Engineer: A phenylalanine on a strand of D-ribose pyranase from Staphylococcus aureus marks this site, where both helices of a 76-residue minibinder meet the target.

The target is: MKKSAVLNEHISKAIATIGHFDLLTINDAGMPIPNDHRRIDLAVTKNLPRFIDVLATVLEEMEIQKIYLAEEIKEHNPTQLQQIKQLISSEIEIIFIPHEEMKSNLAHPLNKGNIRTGETTPYSNIALESNVTF

The starting binder is: SEEMRMRLLEEAIAEYDKVYERLRELREEYKALGGEDEEIKRQIEELEVEKRILSRMISYLTFGGKGMKVEFNNDN

Backbone model:
């Protein structure tokens, strides 16, 4: 039996295969994630699982160096932005880009997984950039 | 072109990893010498700048750079 924080086999596989600068995304229920091998659909119903709970769990096993957030989160979901900031350390760069760029990069070659949550609040999407673990 | 962008991205990542490894070596050497060697300190500072530039270049090559705003998480 696996004894780590992440029990989902698809997330565990994605984390295990992630190299330096590779991306893993966590998304709200409405994000247009392509129906391809990278799609990891966790949504059970509205707000189950919540975005922030999935993020916290992934961060227990993934070393990151940067995060990417939609610029629009600042105006439209400041509560989620603050909860994200509480989970990451002070040296992590936060890179804000237009939401359209977040969407267009779900298929980027460096992207190794796109997790869908049940989150219903707007712009609750994050791209996690992997650090090197030595 | 998209192919050129991906090639430049791969090259930038490879260069970043070389700088990262060199920094790790220099930091170990600096610590071993008691943290007082000014030449090693200078080399570390120069490579930290290079690493930061490469990191930003990699973000640009990955996400296209338009409207990109970089902040640090200072709320912790």
């Amino acid at each position: 039996m696996k004894k780590s924080a992440v029990l989902n086999e698809h997330i565990s596989k994605a984390i295990a295969t992630i190299g330096h600068f590779d991306l893993l995304t966590i998304n709200d229920a409405g994000m247009p994630i392509p129906n391809d091998h990278r799609r990891i659909d966790l949504a059970v119903t509205k707000n189950l699982p919540r975005f922030i709970d999935v993020l916290a769990t992934v961060l227990e096993e993934m070393e990151i160096q940067k995060i990417y957030l939609a610029e629009e989160i600042k105006e439209h979901n400041p509560t989620q932005l603050q909860q994200i900031k509480q989970l990451i350390s002070s040296e992590i760069e936060i890179i804000f880009i237009p939401h359209e760029e977040m969407k267009s990069n779900l298929a980027h070659p460096l992207n190794k997984g796109n997790i869908r949550t049940g989150e219903t609040t707007p712009y609750s999407n994050i791209a996690l950039e992997s650090n090197v673990t030595f | 072109s998209e192919e050129m962008r991906m090639r430049l991205l791969e090259e930038a990542i490879a260069e970043y990893d070389k700088v990262y490894e060199r920094l790790r070596e220099l930091r170990e050497e600096y610590k071993a010498l008691g943290g007082e060697d000014e030449e090693i300190k200078r080399q570390i500072e120069e490579l930290e700048v290079e690493k930061r530039i490469l990191s930003r270049m990699i973000s640009y090559l990955t996400f296209g750079g338009k409207g990109m705003k970089v902040e640090f998480n200072n709320d912790n």

Analyst: Every structure and every effect on binding here is a computed prediction, not a measurement. Besides the helices around target F21, the binder has a short strand that pairs with target I94 and F96.

Engineer: The first design mutates the binder from I to V at position 13 and K to L at position 69. The isoleucine touches target F21 and L110; the lysine forms a salt bridge with target E71.

Analyst: Predicted affinity is lower. No reliable pose emerges, so contacts cannot tell us which mutation matters.

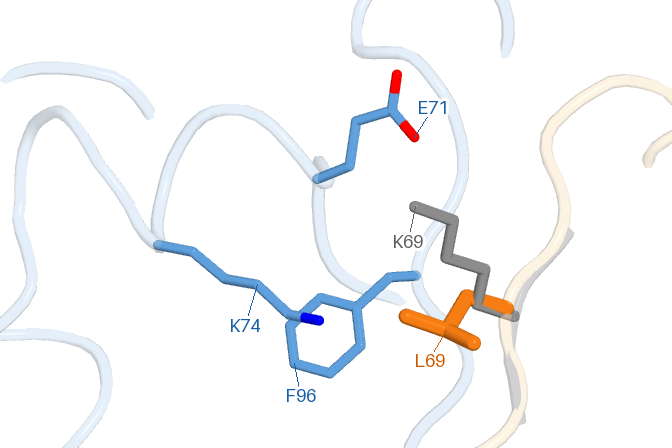
K to L at binder position 69, with the old side chain gray, the new one orange, and target E71, K74 and F96 blue. In every panel, a dashed line is a polar contact in that particular model; the text goes by what most predictions agree on, which may be fewer bonds.

Engineer: What about I to M at position 13, with T to I at position 62, where threonine touches target H108?

Analyst: Predicted affinity is higher, making this the incumbent, the design that subsequent mutations build on. Binder M13 keeps both partners, while I62 reaches target L110 as well as H108. Fuller hydrophobic coverage may help, though neither mutation is isolated.

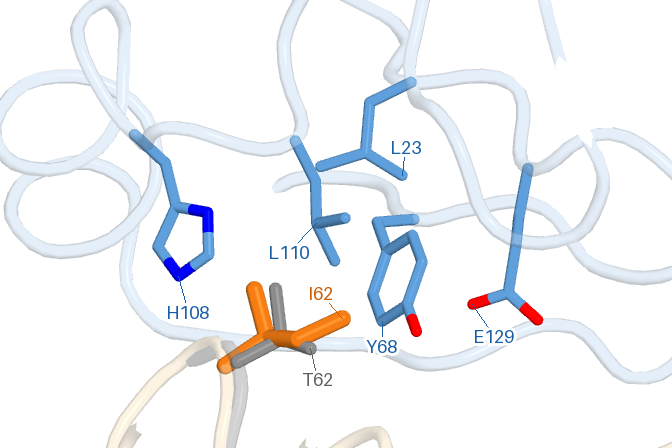
T to I at position 62, near target H108 and L110.

Engineer: Take M to I at position 13, K to Y at 69, and F to K at 72, whose ring rests against target E93.

Analyst: Predicted affinity is about the same, so the incumbent stays. The tyrosine lies against target E71, K74 and F96, while the isoleucine misses target L110 and the new lysine has no steady partner. Gains and losses may cancel.

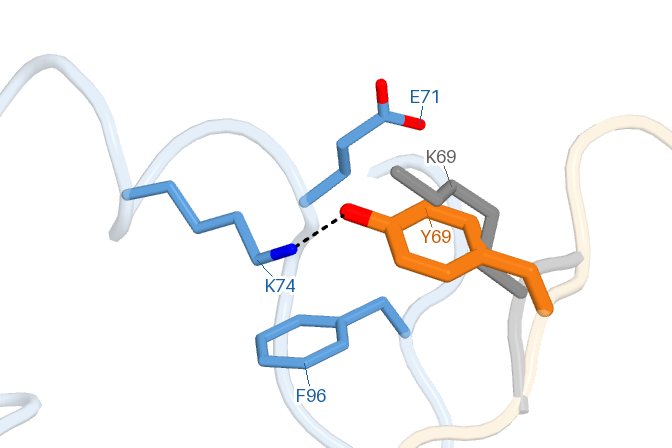
K to Y at position 69, beside target E71, K74 and F96.

Engineer: Next are R to Y at position 52, K to Y at 69, and N to W at 73. The arginine grazes target E93; the asparagine hydrogen-bonds to the target backbone at K85, I88, S89 and I92.

Analyst: This has lower predicted affinity. Tryptophan touches target S90 and I94 without those bonds, and the strand loses its backbone bond to target I94. Bulk seems a poor substitute for asparagine's amide.

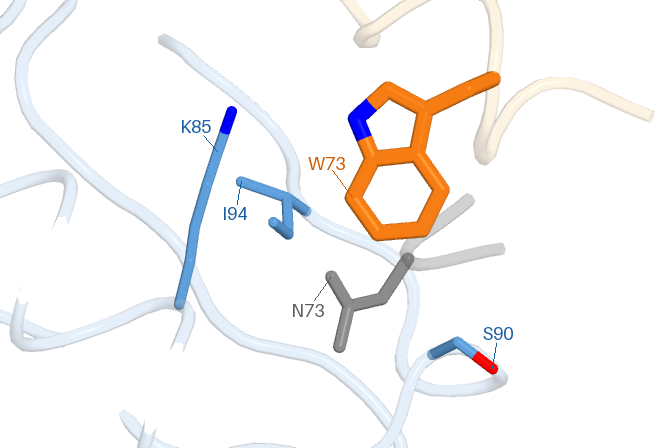
N to W at position 73, near target K85, S90 and I94, with the old binder overlaid on the new pose.

Engineer: Suppose we combine K to E at position 69 and F to N at 72, replacing partners of target E71 and E93.

Analyst: Predicted affinity hardly moves. The glutamate forms a salt bridge with target K74, and the asparagine only brushes the target. With both charges nearby, position 69 apparently accepts either sign.

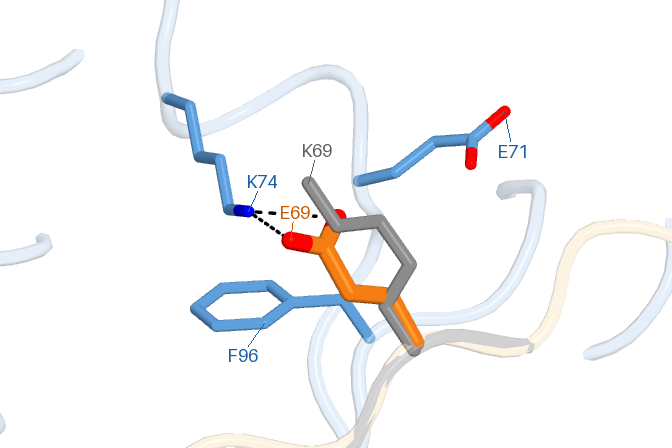
K to E at position 69, with target E71, K74 and F96.

Engineer: And R to N at position 56, with N to W at 73? The arginine makes a salt bridge to target E93.

Analyst: Predicted affinity comes out lower. Binder R52 takes over that bridge, but tryptophan keeps a hydrogen bond only to target K85. Both designs with this tryptophan suffer, which points toward the lost backbone bonds without proving it.

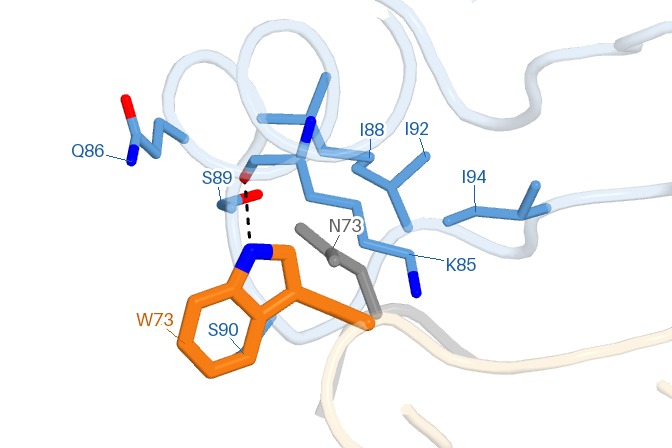
N to W at position 73, among target K85, I88, S89 and S90.

Engineer: Consider Y to Q at position 16, D to T at 17, and V to L at 70. On the target, the tyrosine covers H20 and F21, the aspartate hydrogen-bonds to H20, and the valine touches E93 and I95.

Analyst: The result is lower predicted affinity. Threonine and leucine keep those contacts, but glutamine loses target H20. Binder R56 also loses its bridge, and binder F63 leaves target L23, so the cost may be spread out.

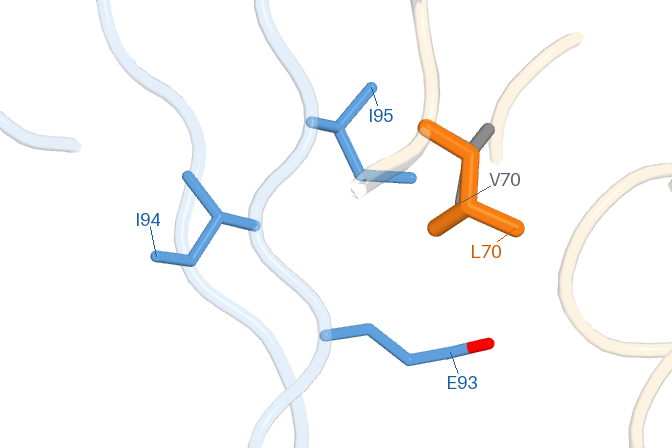
V to L at position 70, alongside target E93, I94 and I95.

Engineer: What follows from I to Y at position 58, F to Q at 63, and N to W at 73? The isoleucine touches target F21; the phenylalanine sits among target L23, Y68, I97 and N105.

Analyst: Predicted affinity is far lower, with no dependable pose. Glutamine may fill that largely hydrophobic patch poorly, and tyrosine may crowd target F21, but these effects cannot be separated from the tryptophan's.

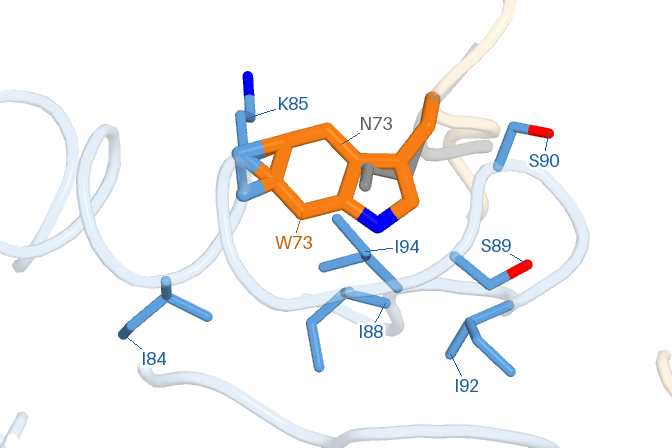
N to W at position 73, with target K85, I88, S90 and I92.

Engineer: Now M to I at position 13, against target F21 and L110, and D to M at 17, the hydrogen-bond partner of target H20.

Analyst: That gives lower predicted affinity. Isoleucine misses target L110, and methionine touches target H20 without the bond. Either loss could contribute, although the same isoleucine appears in an earlier neutral design.

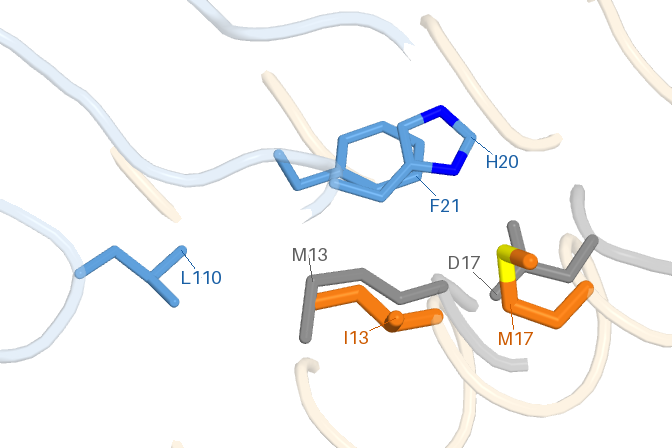
M to I at position 13 and D to M at 17, near target H20, F21 and L110.

Engineer: How about Y to L at position 20 and F to K at 72? Their rings touch target V132 and E93, respectively.

Analyst: Predicted affinity is essentially unchanged. Both replacements merely skim the target, suggesting neither ring contributes much. The incumbent still carries only M13 and I62 as changes.

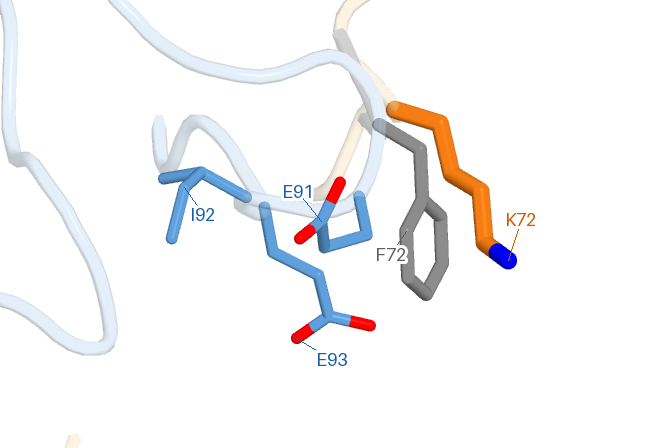
F to K at position 72, beside target E91, I92 and E93.

Engineer: Then D to M at position 17, I to V at 58, and K to T at 69, whose side chains meet target H20, F21 and E71, respectively.

Analyst: Predicted affinity is slightly higher, and all three carry forward. Methionine reaches target V132, valine still touches target F21, and threonine keeps the backbone bond to target F96. The lysine's salt bridge looks dispensable, but the contacts do not clearly explain the gain.

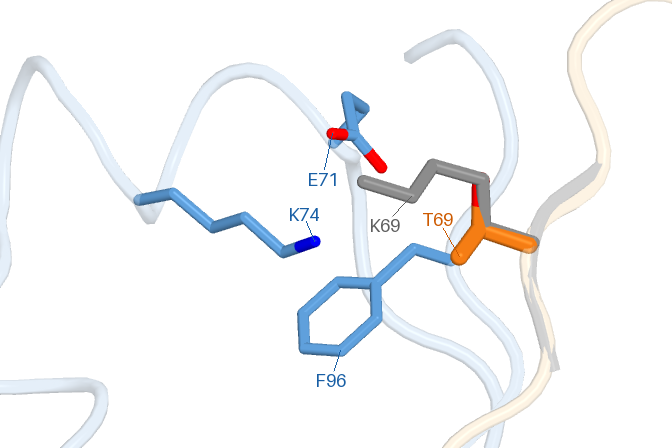
K to T at position 69, near target E71, K74 and F96.

Engineer: Toward the tail, take F to K at position 72, N to S at 74, and N to Q at 76. The phenylalanine contacts target E93; the asparagines only graze target S90 and K85.

Analyst: A slightly higher predicted affinity makes this the incumbent. Serine pairs backbone to backbone with target S90, glutamine rests on target K85, and lysine makes little contact. A better-seated tail may account for it.

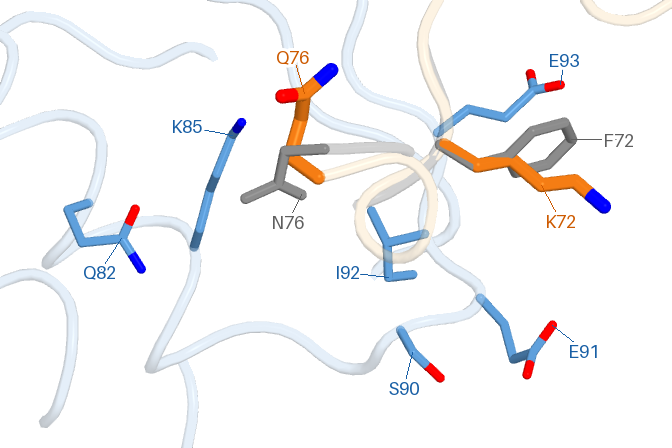
F to K at position 72 and N to Q at 76, with target K85, S90 and E93.

Engineer: What of Y to L at position 20, E to K at 48, and R to L at 52? The tyrosine touches target V132, the glutamate has no stable partner, and the arginine brushes target E93.

Analyst: Predicted affinity stays about level, and none is kept. The replacements make glancing contact at most, as expected for peripheral positions.

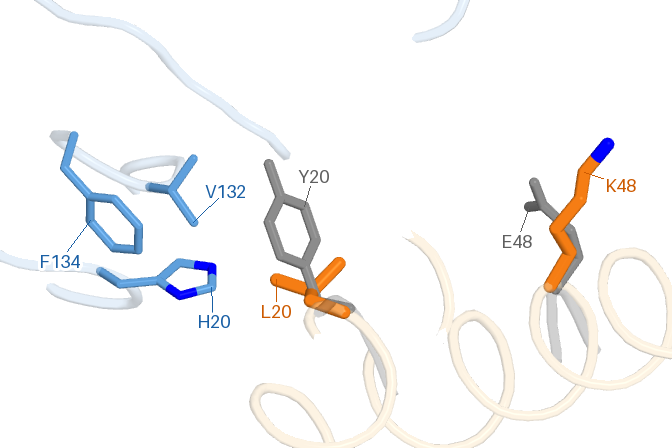
Y to L at position 20 and E to K at 48, with target H20, V132 and F134.

Engineer: Another design has Y to L at position 16, S to Y at 55, and T to W at 69. The tyrosine covers target H20 and F21; serine hydrogen-bonds to target K66, and threonine to target E71 and F96.

Analyst: Here predicted affinity is far lower, and the binder cannot be placed reliably. A large ring at 55 could disrupt the bonds to target K66, but either other mutation could also be responsible.

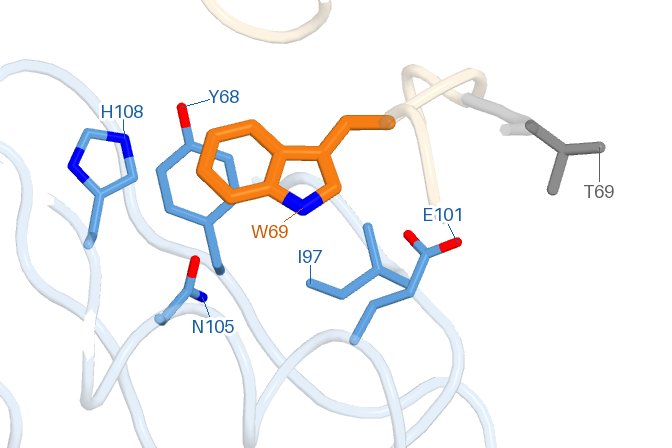
T to W at position 69, with target Y68, I97, E101, N105 and H108, and the old binder overlaid on the new pose.

Engineer: In the binder's loop, consider G to M at position 67 and M to V at 68. Glycine scarcely meets the target, while methionine lies on target I95 and I97.

Analyst: Predicted affinity is lower than the incumbent's. The new methionine takes over those isoleucines, and valine bonds to the backbone of target F96. This suggests a shifted loop, which may explain why binder F63 loses target L23.

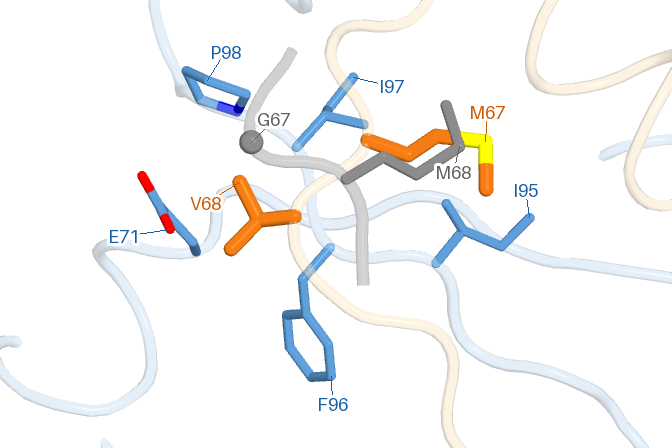
G to M at position 67 and M to V at 68, near target I95, F96, I97 and P98.

Engineer: And V to I at position 58, T to Y at 69, and S to N at 74? Their current target partners include F21, E71 and S90, respectively.

Analyst: Together they give lower predicted affinity. Isoleucine and asparagine keep their partners, tyrosine hydrogen-bonds to target K74 instead of E71, and binder L9 leaves target L110. These modest changes offer no clear explanation.

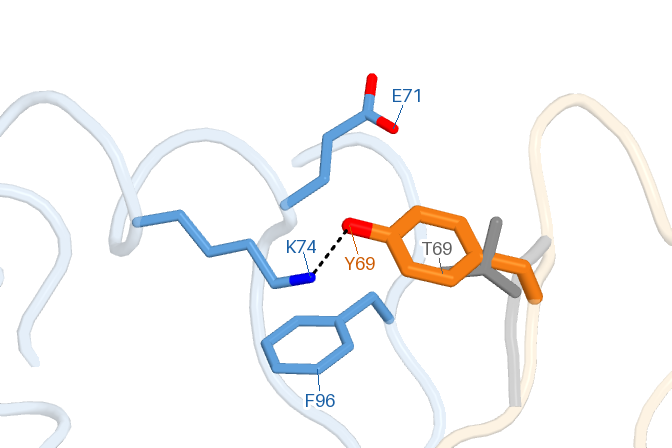
T to Y at position 69, beside target E71, K74 and F96.

Engineer: Suppose we make K to V at position 66, G to Y at 67, and S to Q at 74. The first two lightly touch target P98; serine pairs with target S90.

Analyst: Predicted affinity ends up lower. Valine gains packing against target I97, P98 and E101, tyrosine adds little, and glutamine trades target S90 for K85. The helices lose contacts with target L23 and L110, which may outweigh the loop's gain.

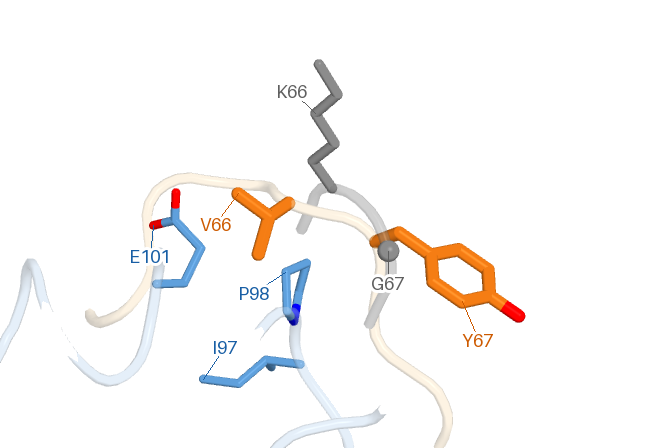
K to V at position 66 and G to Y at 67, near target I97, P98 and E101.

Engineer: What about Y to N at position 20, G to Y at 35, and I to T at 62? Tyrosine touches target V132, glycine has no lasting contact, and isoleucine spans target H108 and L110.

Analyst: Lower predicted affinity results. Asparagine barely reaches target V132, position 35 stays unengaged, and threonine loses target L110. Since other designs tolerate losing the ring at 20, position 62 is the likelier cause.

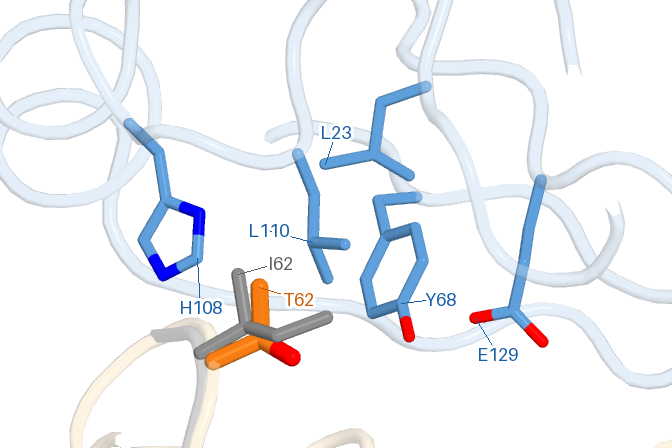
I to T at position 62, among target L23, Y68, H108 and L110.

Engineer: Which design is best overall?

Analyst: The incumbent, carrying M13, M17, V58, I62, T69, K72, S74 and Q76. Its predicted affinity is far higher than the starting binder's, with moderate confidence in the modelled interface.

Its sequence is: SEEMRMRLLEEAMAEYMKVYERLRELREEYKALGGEDEEIKRQIEELEVEKRILSRMVSYLIFGGKGMTVEKNSDQ

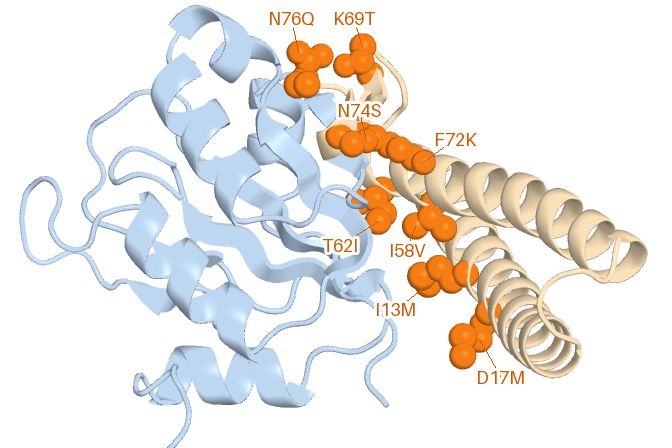
The final complex, with the target pale blue, the binder pale orange, and side chains that differ from the start as orange spheres.

Engineer: What does this target want from a binder?

Analyst: The predictions favor hydrophobic cover around target F21, L23 and L110: binder M13, V58 and I62, with aromatic rings at 16 and 63. They favor small polar residues at binder 55 and 59 facing target K66, arginine at 56 facing target E93, and asparagine at 73 bonding to the target's loop backbone, perhaps helped by serine at 74. Backbone pairing with target I94 and F96 appears more important than the particular side chains at binder 69 and 72.

Because the mutations come in groups, individual preferences remain inferences. With that caveat, the predictions favor avoiding large rings at binder 55, 58 and 73, polar replacements at 62 and 63, and bulky substitutes for the glycine at 67.